# Substitutions in a minibinder against RNA polymerase subunit sigma-24

The target is bacterial RNA polymerase subunit sigma-24.

Target sequence: MSPAVRTDEELMELYRKGSRDAFEELFARHHGKVIHFAYRMTGDQARAEEAAQETFLRIARAAFTWQPKAKFSTWMYTVARRTTLNFLRDEKEEGDKVPIPPGEEAWDGSPALQLRGPNALNPEEMAWSSEIQERFVEALQRLPETCRAAFVLNRGDGLSYEEVATVLGITTQAVKSRIFRAREMLMESLSGLLP

Starting binder sequence: MDEKLLFKVKAFLLIVKTLFPGADKKFLKKVYKAALKGKATKEFLEKEILKYYKKLKDPADKKILSRSASAVLSYFAGPGYNFSKFAKKKLGQ

Predicted complex (target, then binder):
């Protein structure tokens, strides 16, 4: 049986029993998703990579007390969100970031546009994709954190309203309200691309 | 090629892809290819966006689509263009 057949929850159990390979598989499955989430939350690639590494260190330490009452992925995003919030507070106190332009790969944590067919991969289109993606990530930074997180988790990472509610510790009705506000604010911010 | 129009179409497509759950991949590809080939006329965009607009059930989704459609179509018709009025007229409302 290949590791790709095991659930995240089964891999966590194997890790608890001492299987380092099981944790390496969890990391391989999810690391890119956490980087992409953190990038959308922080706007900074280097910060996102640091937050993803710290997220998985926290998951590794917490595995021995984790109880599978929710999907592993839901719990993982709870840890990832708290980790990115800590990094954002530390950045405000230290006060620097060199913006890193997102690559198309940085956006591949959400469904890629079908515009990437063979004709869509010429150098001009890749450069344009980076600029448009940067503008979108910049617009995300103008949202209140809970609106940003709700939008990114639901529309970017595909979590259901109930899963987002679990990650954020709010009701599903509040999730709907946050996503509605996020869509309105993003529309306003992005209208500069459409004047 | 009109670079200003292409940029506006690409931004519109990003908005549709990111703001709408399950965005229609065929719609996105068709509009993008037309814009690359200089075939994204006002009439083409109105027609294709109206087709997508009719499939939406949620009034909030329709409102957001019509706002972003108005923004990209204003390239042709100026800042007073209103996609919602166009759609209501075409749908007999």
């Amino acid at each position: 049986m290949s590791p790709a057949v095991r659930t995240d929850e089964e891999l966590m159990e194997l890790y608890r029993k001492g299987s380092r390979d099981a944790f390496e598989e969890l990391f391989a499955r999810h690391h890119g998703k956490v980087i992409h989430f953190a990038y959308r939350m922080t706007g900074d690639q280097a910060r996102a990579e640091e937050a993803a590494q710290e997220t998985f260190l926290r998951i590794a330490r917490a595995a021995f007390t984790w109880q599978p009452k929710a999907k592993f992925s839901t719990w993982m995003y709870t840890v990832a969100r708290r980790t990115t919030l800590n990094f954002l507070r530390d950045e405000k106190e230290e006060g620097d970031k060199v913006p890193i332009p997102p690559g198309e790969e940085a956006w591949d944590g959400s469904p890629a546009l079908q515009l990437r067919g063979p004709n869509a991969l010429n150098p001009e289109e890749m450069a344009w994709s980076s600029e448009i993606q940067e503008r979108f990530v910049e617009a995300l930074q103008r949202l209140p954190e809970t609106c940003r997180a709700a939008f990114v988790l639901n529309r970017g990472d595909g979590l259901s309203y109930e899963e987002v509610a679990t990650v954020l510790g709010i009701t599903t009705q509040a999730v709907k309200s946050r996503i509605f506000r996020a869509r309105e604010m993003l529309m306003e911010s992005l209208s500069g691309l459409l004047p | 090629m009109d670079e200003k129009l292409l940029f506006k179409v690409k931004a519109f497509l990003l908005i549709v892809k990111t703001l709408f759950p399950g965005a229609d991949k065929k719609f996105l590809k068709k509009v993008y290819k037309a814009a690359l080939k200089g075939k994204a006329t006002k009439e083409f965009l109105e027609k294709e966006i109206l087709k997508y607009y009719k499939k939406l059930k949620d009034p909030a989704d329709k409102k957001i689509l019509s706002r972003s459609a108005s923004a990209v179509l204003s390239y042709f018709a100026g800042p007073g263009y209103n996609f919602s009025k166009f759609a209501k007229k075409k749908l007999g409302q």

All structures and binding outcomes described here are computed rather than measured.

## Round 1: K8→V

K8→V leaves predicted affinity essentially unchanged. In binder helix 1, the lysine rests against target L194 and hydrogen-bonds to its backbone, whereas valine meets target P195 instead. A few other contacts shift, and the lysine's hydrogen bond appears dispensable. The starting design remains the parent sequence.

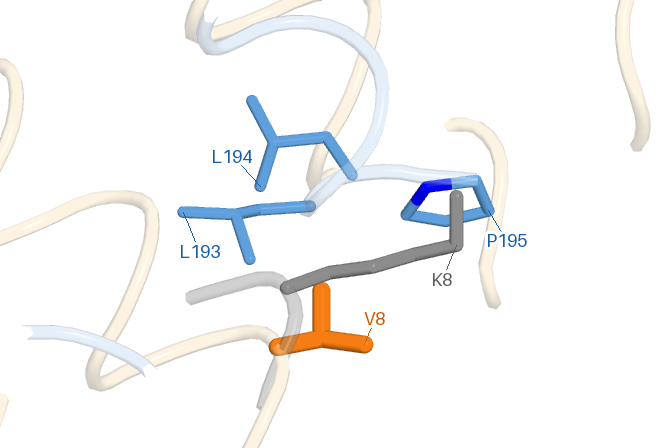
K8→V is shown with the old side chain in gray, the new one in orange, and target L193, L194 and P195 in blue. In every panel, a dashed line is a polar contact in that particular model; the text goes by what most predictions agree on, which may be fewer bonds.

## Round 2: A71→G

A71→G is predicted to boost binding greatly. The alanine, in binder helix 4, presses against target L194, which glycine only grazes. Elsewhere, binder K10 gains a hydrogen bond to the backbone of target A127, and binder L13 reaches target W128. Glycine usually destabilizes a helix, but removing the methyl group may let the binder settle more closely against the target. G71 enters the parent sequence.

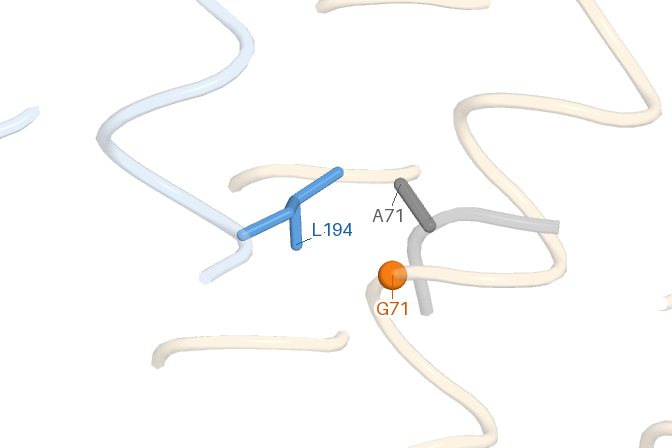
A71→G is shown beside target L194.

## Round 3: F20→I

Predicted affinity is higher with F20→I. In the loop after binder helix 1, phenylalanine only brushes target R155, and isoleucine has no persistent target contact. Binder K8 gains a hydrogen bond to the backbone of target P195, but the local contacts do not explain the improvement. I20 is carried forward.

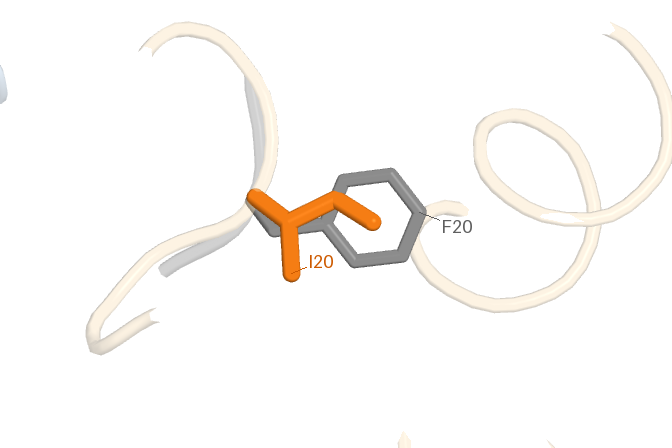
F20→I is shown with no target residue near enough to draw.

## Round 4: S74→M

S74→M is predicted to be harmless but brings no gain. Both side chains, in binder helix 4, make only glancing contact with target P195, so the longer methionine adds little packing. Binder K8 and A11 lose contact with target L194, and K8 loses its hydrogen bond to target P195, at no apparent cost. The parent sequence keeps S74.

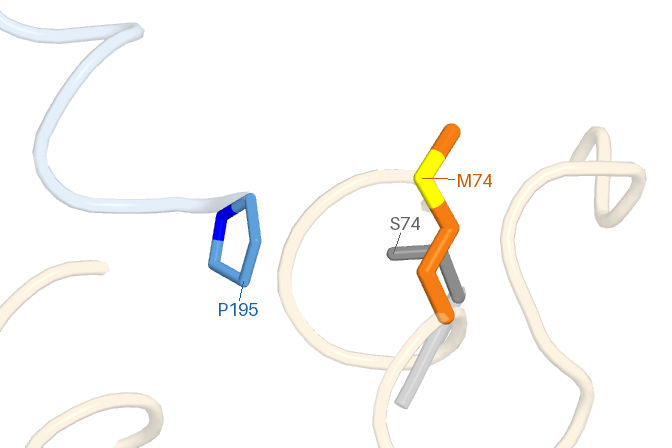
S74→M appears next to target P195.

## Round 5: G71→F

With G71→F, predicted affinity is far lower. The ring restores direct packing between this helix 4 position and target L194, but binder F7 and A11 lose target L193, and binder K8 loses L194. Glycine outperforms both alanine and phenylalanine, suggesting that a side chain here acts as a wedge that keeps helix 1 from seating fully. G71 is retained.

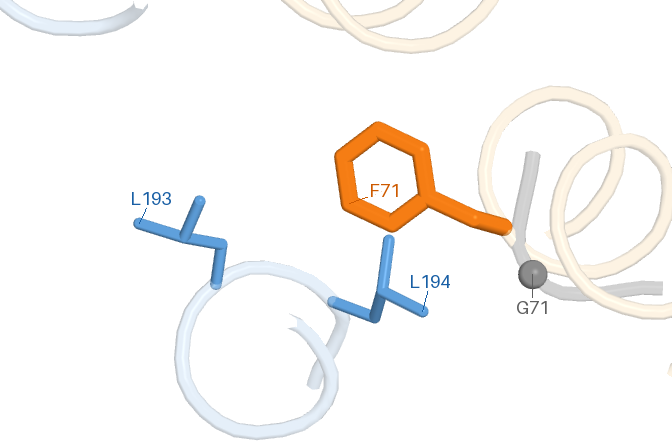
G71→F is drawn with target L193 and L194.

## Round 6: Y32→I

Y32→I makes little difference to predicted binding. The tyrosine in binder helix 2 lies against target M126, while isoleucine scarcely reaches target E125. Binder K10 and K29 pick up contacts with target W128 and L121, respectively, and binder K8 loses its hydrogen bond to target P195. These gains and losses may cancel. Y32 stays.

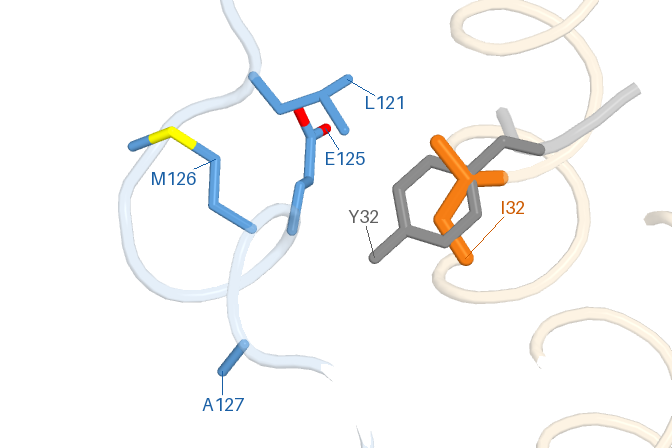
Y32→I is shown with target L121, E125, M126 and A127.

## Round 7: A11→L

A11→L is predicted to diminish binding. From binder helix 1, both residues contact target L193 and L194, but with leucine, binder F7 loses L193. The larger side chain probably crowds an already close fit. A new hydrogen bond from binder K8 to the target L194 backbone and a salt bridge between binder K63 and target E184 do not compensate. The parent sequence keeps A11.

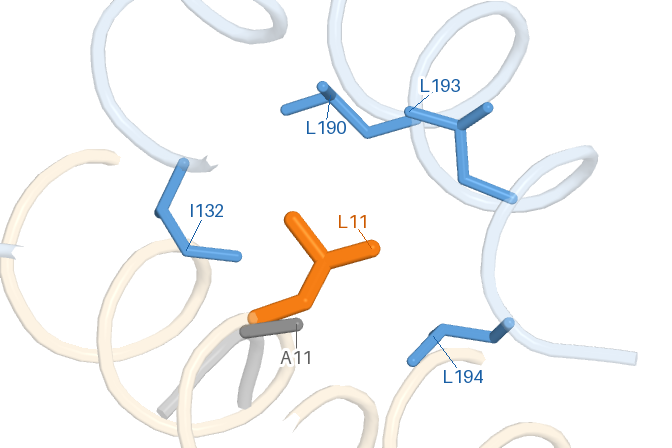
A11→L appears among target I132, L190, L193 and L194.

## Round 8: L14→F

L14→F is predicted to be helpful. Leucine and phenylalanine at this helix 1 position engage the same target residues, W128, I132 and F136, and binder T18 now also meets target F151. The broader ring plausibly covers this nonpolar, largely aromatic patch more completely. F14 joins G71 and I20 in the parent sequence.

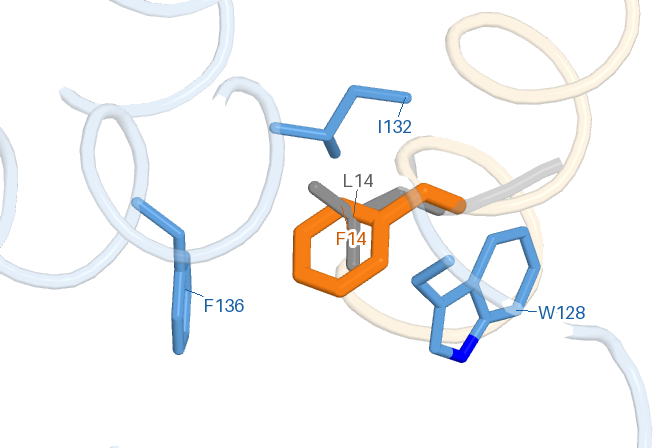
L14→F is drawn with target W128, I132 and F136.

## Round 9: V72→I

Predicted affinity holds steady with V72→I. Either residue in binder helix 4 only skims target L194, so the extra carbon appears to add no useful packing. Binder A11 loses its contact with L194 without an evident penalty. V72 is retained.

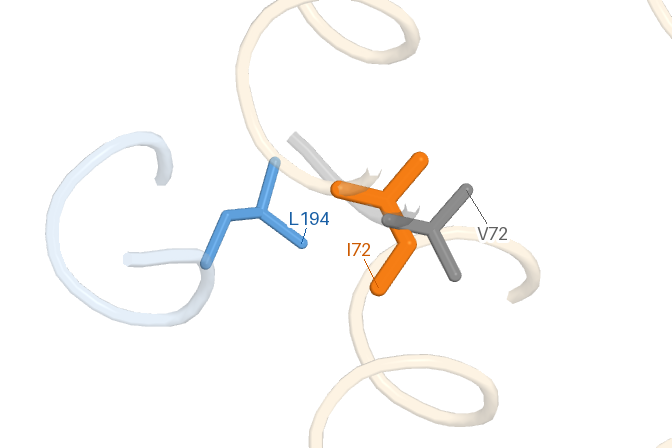
V72→I is shown beside target L194.

## Round 10: F14→R

F14→R is predicted to be harmful. Arginine still lies along target I132 and F136, presumably using its aliphatic stem, but loses the contact that phenylalanine makes with target W128. A charged group is costly to shield from water and likely suits this nonpolar patch poorly. F14 stays in the parent sequence.

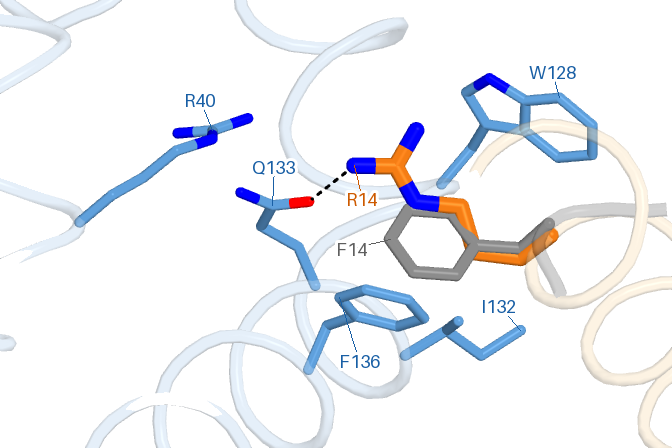
F14→R appears with target R40, W128, I132, Q133 and F136.

## Round 11: K10→Y

The predicted effect of K10→Y is neutral. In binder helix 1, lysine contacts target W128 and hydrogen-bonds to the backbone of target A127. Tyrosine keeps W128, adds packing against target A112 and E125, and hydrogen-bonds to E125 instead. The two arrangements seem comparable, although tyrosine touches more of the target. K10 is kept.

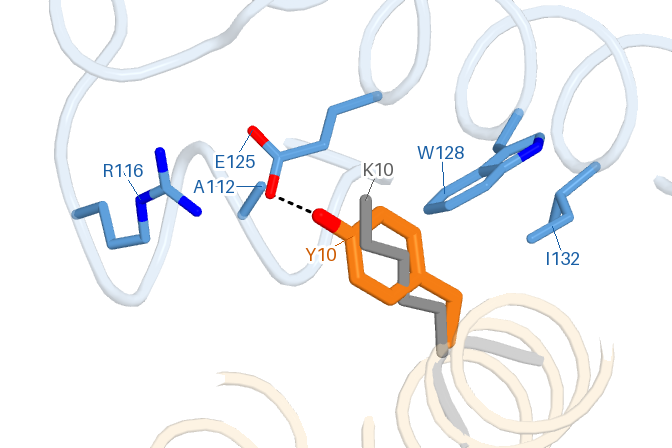
K10→Y is shown with the old binder superimposed on the new pose, alongside target A112, R116, E125, W128 and I132.

## Round 12: L19→D

L19→D is predicted to diminish binding sharply. At the end of binder helix 1, leucine nestles among target F151, L186 and M187, of which aspartate keeps only F151. Aspartate retains the backbone hydrogen bond to target R183 and adds both a salt bridge to it and a backbone hydrogen bond to target R155. Meanwhile, binder I15 loses target M187 and L194, and binder K17 loses its backbone hydrogen bond to R155. The charge pairing apparently cannot repay the lost hydrophobic packing. L19 is retained.

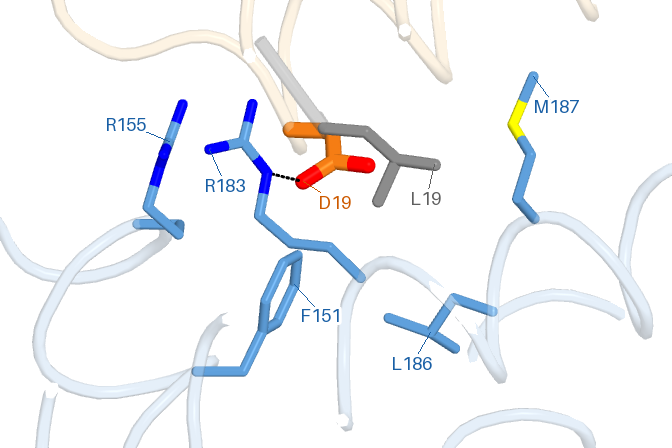
L19→D is drawn with target F151, R155, R183, L186 and M187.

## Round 13: A11→V

A11→V is predicted to be harmless, though no better than the parent sequence. Valine preserves the alanine's contacts with target I132, L193 and L194. Along helix 1, binder K8 and F14 gain contacts while I15 and T18 lose some. Given the leucine result, the site seems to have room for only a modest increase in size. A11 stays.

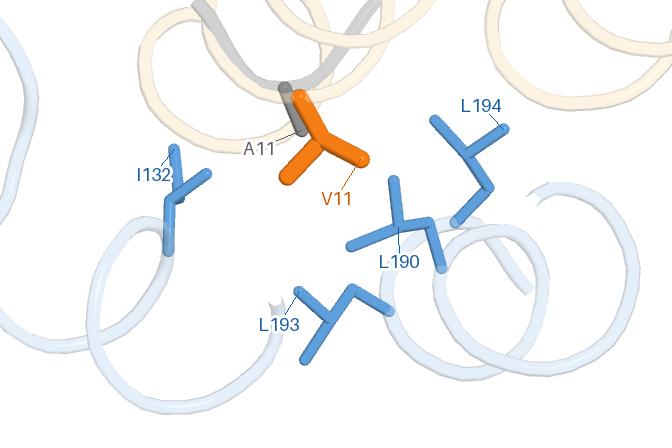
A11→V appears among target I132, L190, L193 and L194.

## Round 14: A60→E

Predicted binding is about the same with A60→E. Both residues, in binder helix 4, lean against target F180. Glutamate also brings a negative charge near target E184, but any repulsion seems minor, perhaps because water screens it. The parent sequence keeps A60.

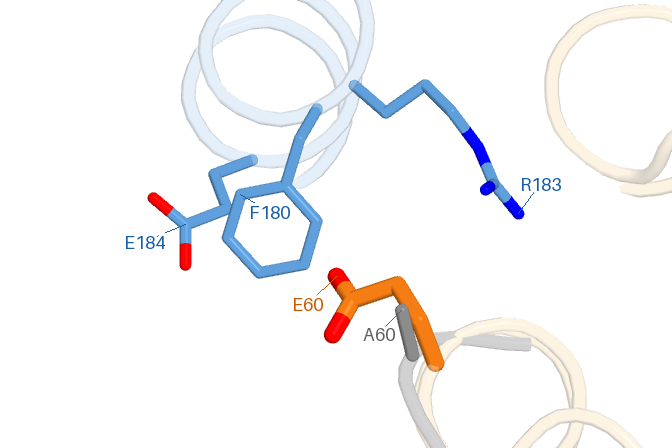
A60→E is shown with target F180, R183 and E184.

## Round 15: G22→S

G22→S has no appreciable effect on predicted affinity. In the loop after binder helix 1, glycine and serine each make only marginal contact with target R155, consistent with a peripheral position. G22 is retained.

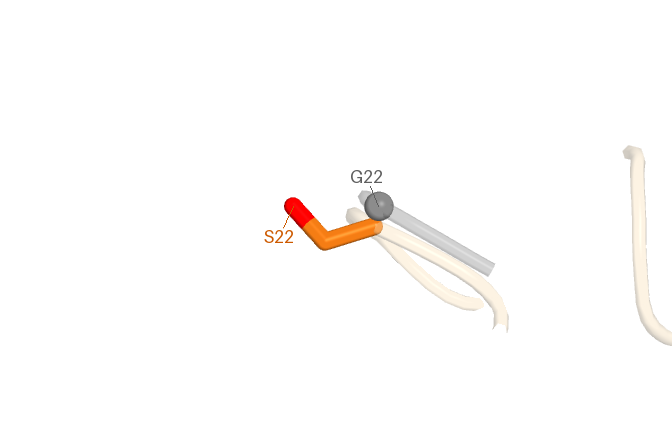
G22→S is shown with no target residue close enough to include.

## Final design: L14→F + F20→I + A71→G

The best design of the series carries these three substitutions. Its predicted affinity is far higher than that of the starting binder, and its interface is modelled with confidence.

Final binder sequence: MDEKLLFKVKAFLFIVKTLIPGADKKFLKKVYKAALKGKATKEFLEKEILKYYKKLKDPADKKILSRSASGVLSYFAGPGYNFSKFAKKKLGQ

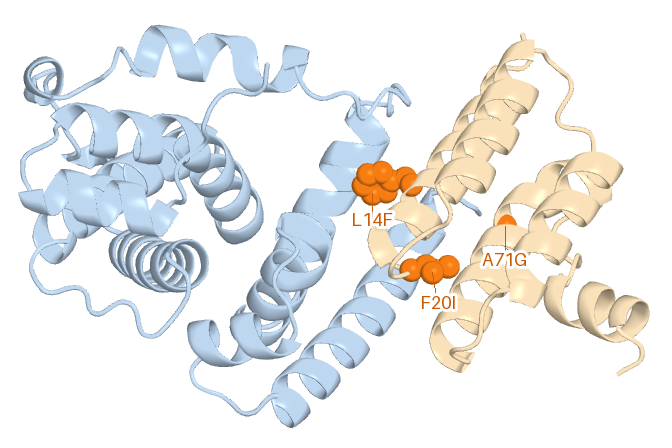
The final complex is shown with the target in pale blue, the binder in pale orange, and L14→F + F20→I + A71→G as orange spheres.

## What the predictions favor

The predictions favor a continuous nonpolar face on binder helix 1. Binder F7 and A11 meet target I132 and L193, while binder I15 covers target M187, L190 and L194. Binder position 14 does best with an aromatic ring against target W128, I132 and F136, and position 19 with leucine against target F151, L186 and M187. Polar contacts border this core, although none is tested in isolation: the binder backbone hydrogen-bonds to target R155 and R183, and binder D61 and R67 form salt bridges with target R183 and E188, respectively.

Near target L193 and L194, small binder residues are preferred, with glycine at 71 and alanine or valine at 11. Isoleucine is favored over phenylalanine at binder position 20 for reasons that remain unclear. Binder positions 8, 10, 22, 32, 60, 72 and 74 each tolerate the one substitution tried. The changes to avoid are bulk at binder positions 11 and 71 and charge in place of hydrophobic packing at 14 and 19, even when a new salt bridge results.